Designing a nanobody against a Bacillales nucleoside deaminase

The target, a nucleoside deaminase from Bacillales: MNQKDYMQTAIDLASKNVRMTKGTPFGAVIVKDGEIIASGANDVHIIHDPTAHAEIQAIRQACEKLGREILDDCELYASGEPCSMCLGAIHWAGFKAVYFAADMDVSVKEGLTVTREPGSIPVKQLDMEGHEEEPFVLWRQLESNTTK

The starting nanobody, numbered sequentially along its chain: QVQLVESGGGLVQAGGSLRLSCAASGNLSRVYDVGWYRQTPGSQRELVATIMLIVGSTAGNTNYVDSVKGRFTISGDNAKNTVYLQMSSLKPEDTAVYYCNLDNSLFPGSPEYLYWGQGTQVTVSS

Co-folded model of the target and the binder:
Amino acid sequence: MNQKDYMQTAIDLASKNVRMTKGTPFGAVIVKDGEIIASGANDVHIIHDPTAHAEIQAIRQACEKLGREILDDCELYASGEPCSMCLGAIHWAGFKAVYFAADMDVSVKEGLTVTREPGSIPVKQLDMEGHEEEPFVLWRQLESNTTK
Amino acid sequence: QVQLVESGGGLVQAGGSLRLSCAASGNLSRVYDVGWYRQTPGSQRELVATIMLIVGSTAGNTNYVDSVKGRFTISGDNAKNTVYLQMSSLKPEDTAVYYCNLDNSLFPGSPEYLYWGQGTQVTVSS
């Protein structure tokens, strides 16, 4: 299989998601050594999880299968351009490469919500008088004890 | 066109095990679903388990109805185009004709996208 075959599989998953679940038209596959090892479709409406985008679902499946958190020997093929949440997850996974097919403008023209405005939610640091550091102190202490 | 051949049914004592097979031949899509259904006389076919299969992949999403969770396992072998239902801890109420179903369609209105096997009888004696 080649790159277009992998992308067509992601597109086919997107089409299946629409037909079978009436969900949004997004699919993804993860490839390692020329094999599709994981896949995902948008399950936000099925499992009521705002993070259950096709890319996130595929990443979770690949990591569980491989028993690791880093996918630097893998490629991700997404049928649609990843949103900012999915790009963050992609960077944490450290993929060798990421490809997408439909740009975000295609989704917007169809009336799909694919982005959230940055900065619309206040994000504030609370003053915890240093108590916020307690877990990090414990972390350091446990690492010192194990290093001998 | 896709053809399905089921096998592995038979008579087994309660608490026993059987493995059903569904071998597919023909033009399979890149992504397709296989389901096992069962039917007793006078009832509608009841879903038991499903698996989504992807060509060139070892990944497959599975789903089970509550009455078989922990007892039945669905799996696929893409090299053989075959899906298995491993049934264990069988109960008399599992007695039914078991059918495999393959959904080969990607779009509404596609001709002949749902395929059924002939059925295989599973009988669990008490």

None of these binders has been made or tested; all structures and binding effects are computed predictions.

Design 1. Does S57→N, in the binder's CDR2, sacrifice binding strength? Prediction: yes, strength is sacrificed. Asparagine replaces a small hydroxyl with a longer amide. Neither this design nor its parent, the starting nanobody, can be placed reliably on the target, so contacts cannot explain the loss. The parent stays.

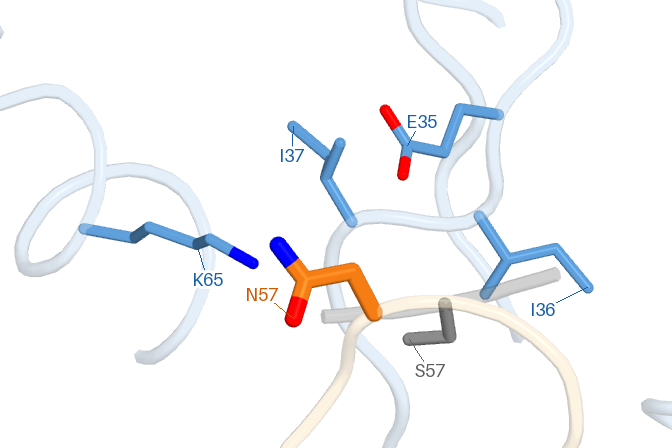
S57→N near target E35, I36, I37 and K65, with the old side chain gray, the new one orange and target residues blue. Throughout, dashed lines are the polar contacts of just the one model drawn; only those that persist from model to model count as bonds in the text.

Design 2. Would S57→N together with S105→T in CDR3 leave the binder binding any differently from the parent? Prediction: yes, more weakly. Threonine keeps the hydroxyl and adds a methyl group, and the placement remains uncertain. Since S57→N is unfavorable alone, the pair says little about threonine. Both edits are dropped.

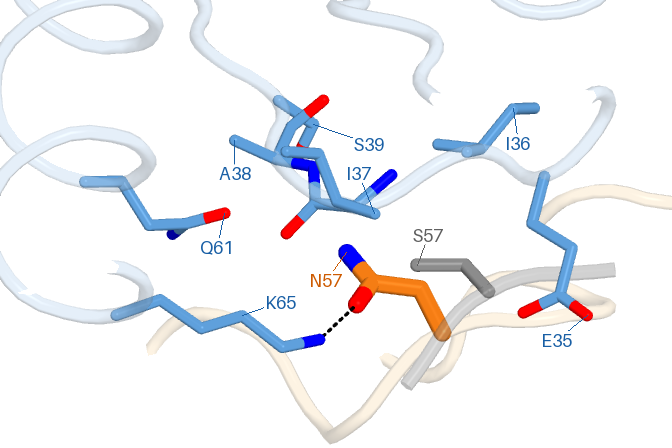
S57→N with target residues E35 to S39, Q61 and K65.

Design 3. Does binding survive V55→L in CDR2 intact? Prediction: yes, intact, at about the parent's level. One hydrophobic side chain gives way to a slightly larger one, with no dependable contacts to compare. The parent keeps V55.

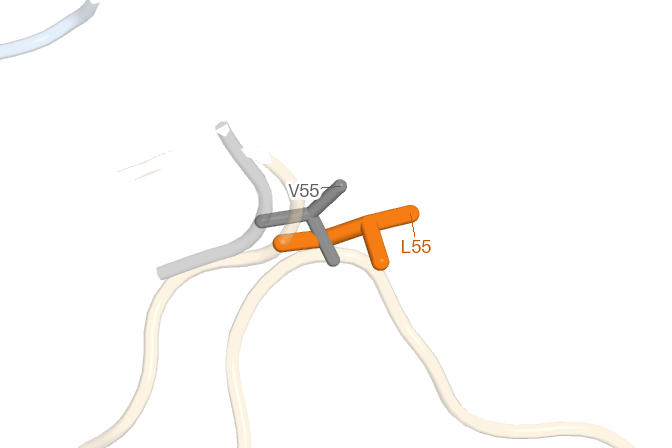
V55→L, with no target residue close enough to be drawn.

Design 4. Is the nanobody a worse binder than the parent after V31→Y in CDR1 and I54→K in CDR2? Prediction: yes, it binds worse. A compact side chain becomes a large aromatic one, and a hydrophobic one becomes charged. Either could be responsible, and the binding position is too uncertain to tell. Neither is kept.

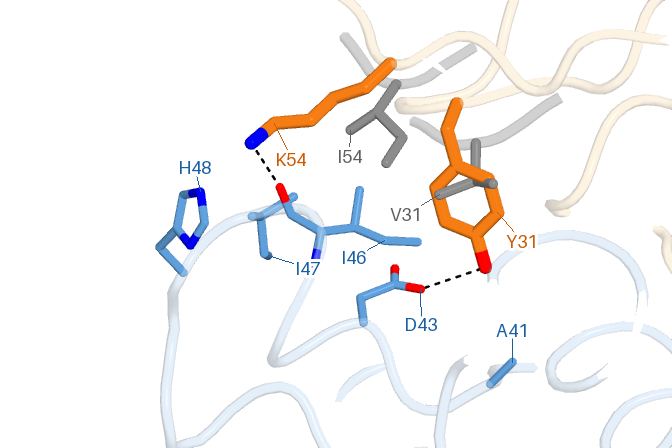
V31→Y and I54→K near target A41, D43, I46, I47 and H48, with the old binder laid onto the new pose.

Design 5. How would R30→H in CDR1 change the binder's engagement with the target? Prediction: it weakens engagement. Histidine is shorter than arginine and mostly uncharged, so lost reach or charge may matter, though no trustworthy contacts back that inference. The binder keeps R30.

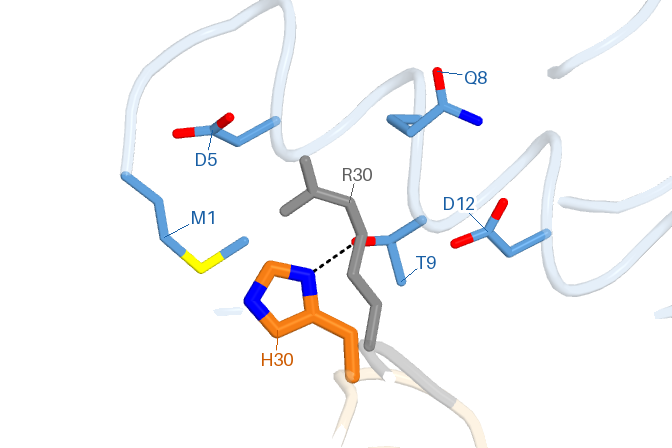
R30→H beside target M1, D5, Q8, T9 and D12.

Design 6. Do I54→P in CDR2 and Y113→W in CDR3 sacrifice binding strength? Prediction: yes, strength is sacrificed. Proline constrains the backbone and removes its hydrogen-bond donor, while tryptophan enlarges an aromatic side chain. With the placement still unresolved, the loss cannot be assigned to either, and the parent is unchanged.

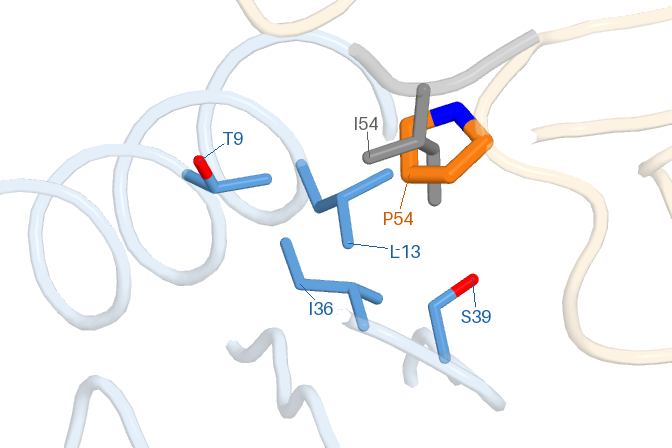
I54→P among target T9, L13, I36 and S39.

Design 7. Would L106→S in CDR3 leave the binder binding any differently from the parent? Prediction: yes, more strongly. The model now settles on a binding position, in which the new serine only grazes target D12, K16 and R19. A small polar residue may suit these charged neighbors better than leucine does, but such light contact does not fully explain the gain. This design becomes the parent.

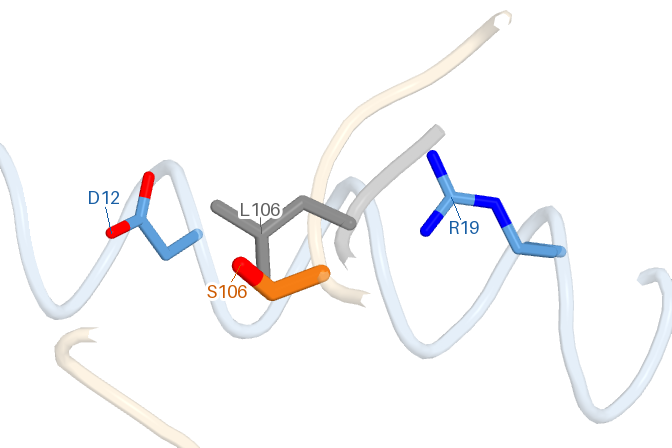
L106→S beside target D12 and R19.

Design 8. Does binding survive S57→N combined with S110→Y in CDR3 intact? Prediction: no, it weakens. In the parent, binder S57 rests against target I36 and hydrogen-bonds to its backbone, while binder S110 just brushes target R19. After the edits, the binder has no reliable placement. Disturbing the serine's bond is a plausible cause, in line with design 1, though the tyrosine may contribute. Both edits are discarded.

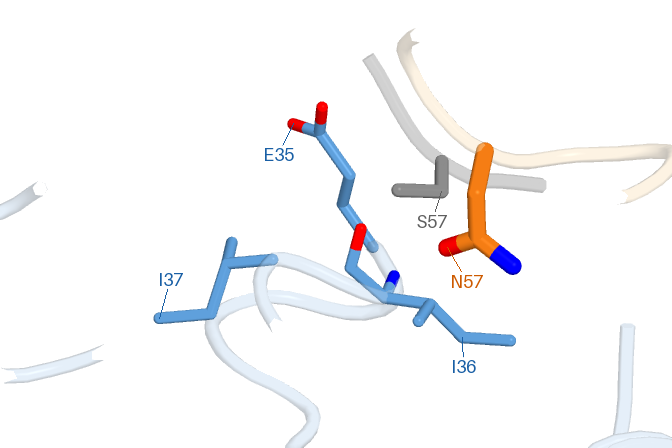
S57→N near target E35, I36 and I37, with the variant laid onto the earlier design's pose.

Design 9. Is the nanobody a worse binder than the parent after D33→A in CDR1 and Y113→W in CDR3? Prediction: no, it binds better. Binder D33 forms a salt bridge with target K16, whereas alanine makes a hydrophobic contact with target M20. Position 113 has no consistent contact before or after. Elsewhere, binder R30 gains a hydrogen bond to the backbone of target D5, binder V31 meets target D12, and binder M52 shifts from target L13 to N17. Binder N61 loses its hydrogen bond to target Q61. A small nonpolar residue may let the binder sit better against the methionine, but the edits are not separated, so neither takes the credit. Both are carried forward.

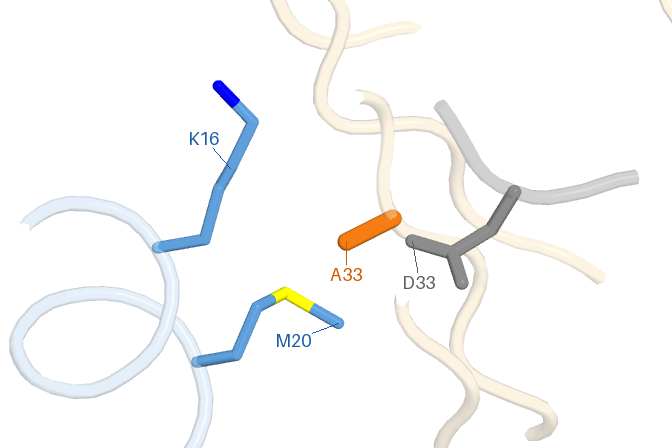
D33→A with target K16 and M20.

Design 10. How would S105→D and E112→N, both in CDR3, change engagement with the target? Prediction: they leave it essentially unchanged. Binder S105 hydrogen-bonds to target K16 and R19, with a further bond from its backbone to K16. Aspartate reaches both through its backbone but forms no salt bridge, which may be why a negative charge beside these positive residues brings no evident benefit. Position 112 makes no lasting contact in either form. The parent stays.

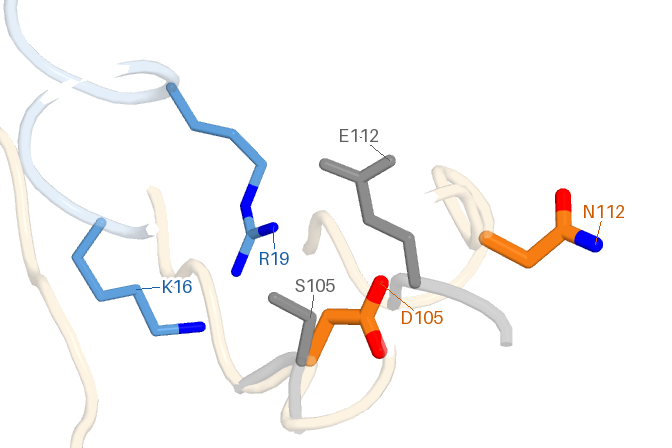
S105→D and E112→N, with target K16 and R19.

Design 11. Does S57→L in CDR2 sacrifice binding strength? Prediction: yes, a great deal of it. Leucine might seem a good neighbor for target I36, but its side chain cannot make the serine's hydrogen bond to that backbone, and the binder loses its defined placement. Since polar asparagine also fares poorly, the position seems to need small size as well as polarity. S57 is retained.

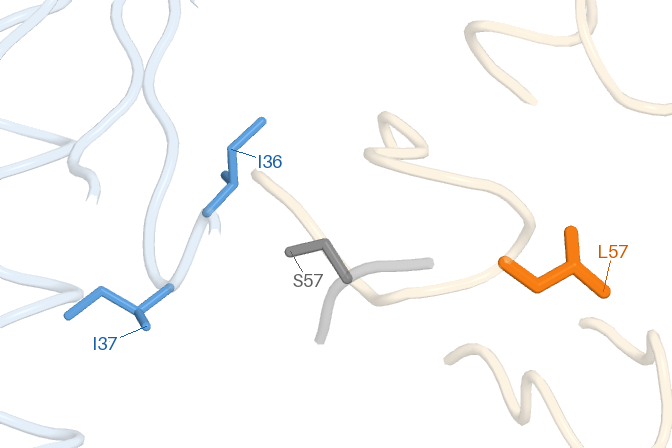
S57→L near target I36 and I37, with the variant laid onto the earlier design's pose.

Design 12. Would M52→F in CDR2 leave the binder binding any differently from the parent? Prediction: yes, more strongly. Methionine lies against target K16 and N17; phenylalanine keeps both and also reaches L13, M20 and A41. The broad ring probably covers this largely nonpolar patch more completely. Around it, binder N63 comes against target D43, binder D66 hydrogen-bonds to target H48, binder R30 moves from target T9 to M1, and binder I54 leaves target L13. This design is the new parent.

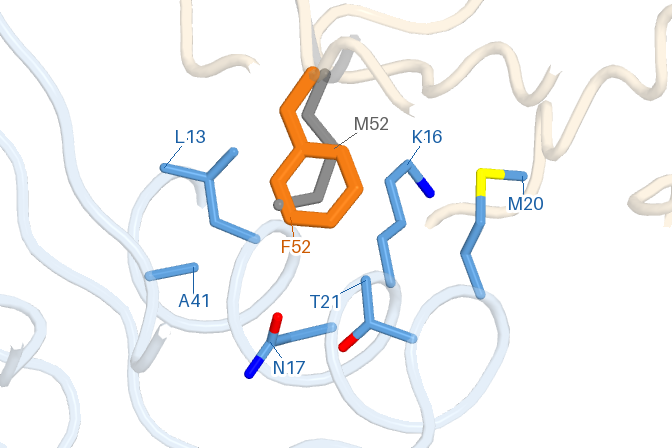
M52→F among target L13, K16, N17, M20, T21 and A41.

Design 13. Does binding survive V55→P in CDR2 intact? Prediction: yes, intact, with no clear gain. Neither residue keeps up a contact with the target, which may explain why this position tolerates proline as it does leucine. Binder R30 trades target M1 for contacts with Q8 and T9 and a salt bridge with D5, while binder V31 loses target K16. These shifts appear to balance, and the parent keeps V55.

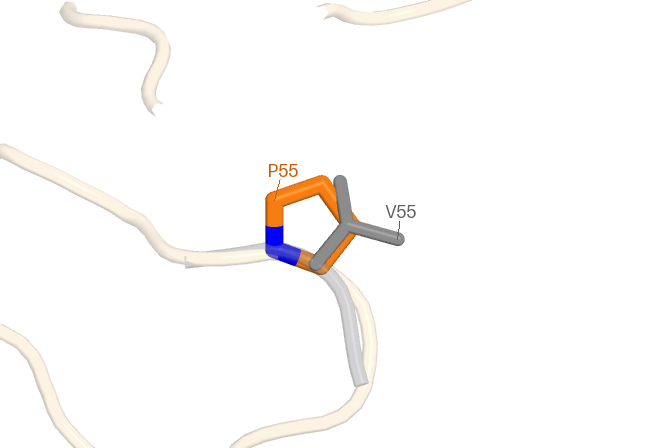
V55→P, with no target residue near enough to be drawn.

Design 14. Is the nanobody a worse binder than the parent after G109→D and L114→D in CDR3? Prediction: no, it binds better. Neither position holds a contact with the target, before or after. However, binder W113 now leans on target R19, while binder N63 loses its close packing against target D43. The aspartates may reshape the loop or make it more attractive to target K16 and R19, but direct contacts do not explain the gain or single out either edit. Both pass into the parent.

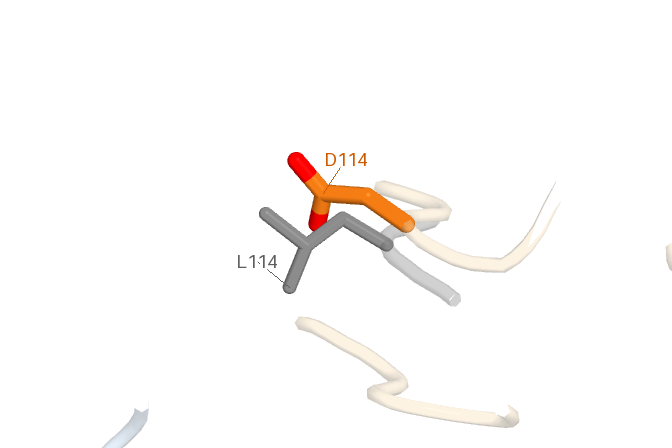
L114→D, with no target residue within drawing range.

Design 15. How would F52→E in CDR2 change engagement with the target? Prediction: it weakens engagement greatly. The ring's contacts with target L13, K16, N17, M20 and A41 give way to an uncertain placement. Although target K16 offers a positive charge, burying a carboxylate among leucine, methionine and alanine is probably costly. That fits the predicted order here: phenylalanine, then methionine, then glutamate. F52 stays.

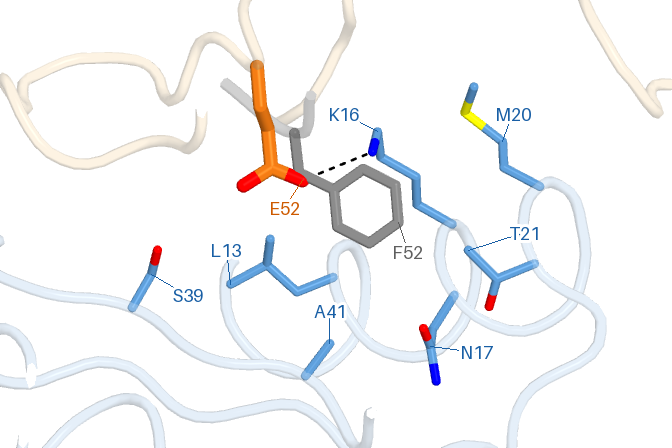
F52→E among target L13, K16, N17, M20, T21, S39 and A41.

The best overall is design 14, carrying D33→A, M52→F, L106→S, G109→D, Y113→W and L114→D. It is predicted to bind far better than the starting nanobody, with a confidently modelled interface.

Its sequence: QVQLVESGGGLVQAGGSLRLSCAASGNLSRVYAVGWYRQTPGSQRELVATIFLIVGSTAGNTNYVDSVKGRFTISGDNAKNTVYLQMSSLKPEDTAVYYCNLDNSSFPDSPEWDYWGQGTQVTVSS

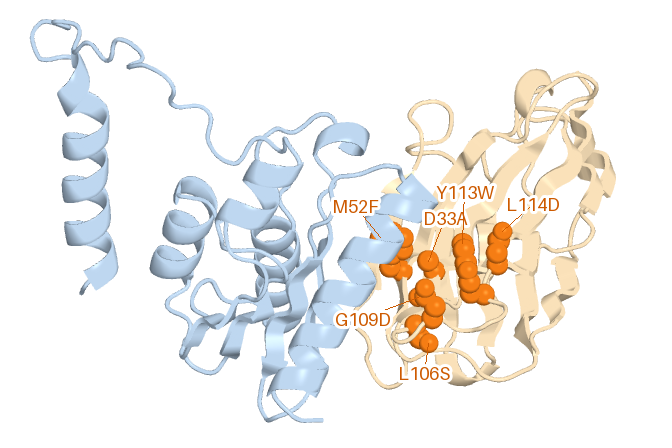
The final complex, with the target pale blue, the binder pale orange and the side chains that differ from the start as orange spheres.

What does this target want from a binder? The predictions favor nonpolar cover for the helical face running from target T9 to M20. An aromatic ring at binder 52 spans target L13, K16, N17, M20 and A41. It is supported by binder V31 along the helix, A33 and T50 on target M20, and I54 between target T9 and I36.

Along the neighboring target strand, the predictions favor small or polar residues. Binder S57 bonds to the backbone of target I36, A59 rests on target A38, and N61 bonds to target S39. Further hydrogen bonds join binder T58, G60, N63 and D66 to target K65, Q61, D43 and H48, respectively. Target K16 and R19 are met by salt bridges from binder D103 and hydrogen bonds from S105, with W113 lying against R19. Many of these binder residues are never varied, so their roles rest on modelled contacts alone.

The predictions also prefer serine to leucine at binder 106 and the aspartate pair at 109 and 114, while position 55 is tolerant. They argue most strongly against glutamate at 52 and larger side chains at 57. Histidine at 30 is also disfavored, as, less certainly, are tyrosine at 31 and lysine or proline at 54, each tried only alongside another edit.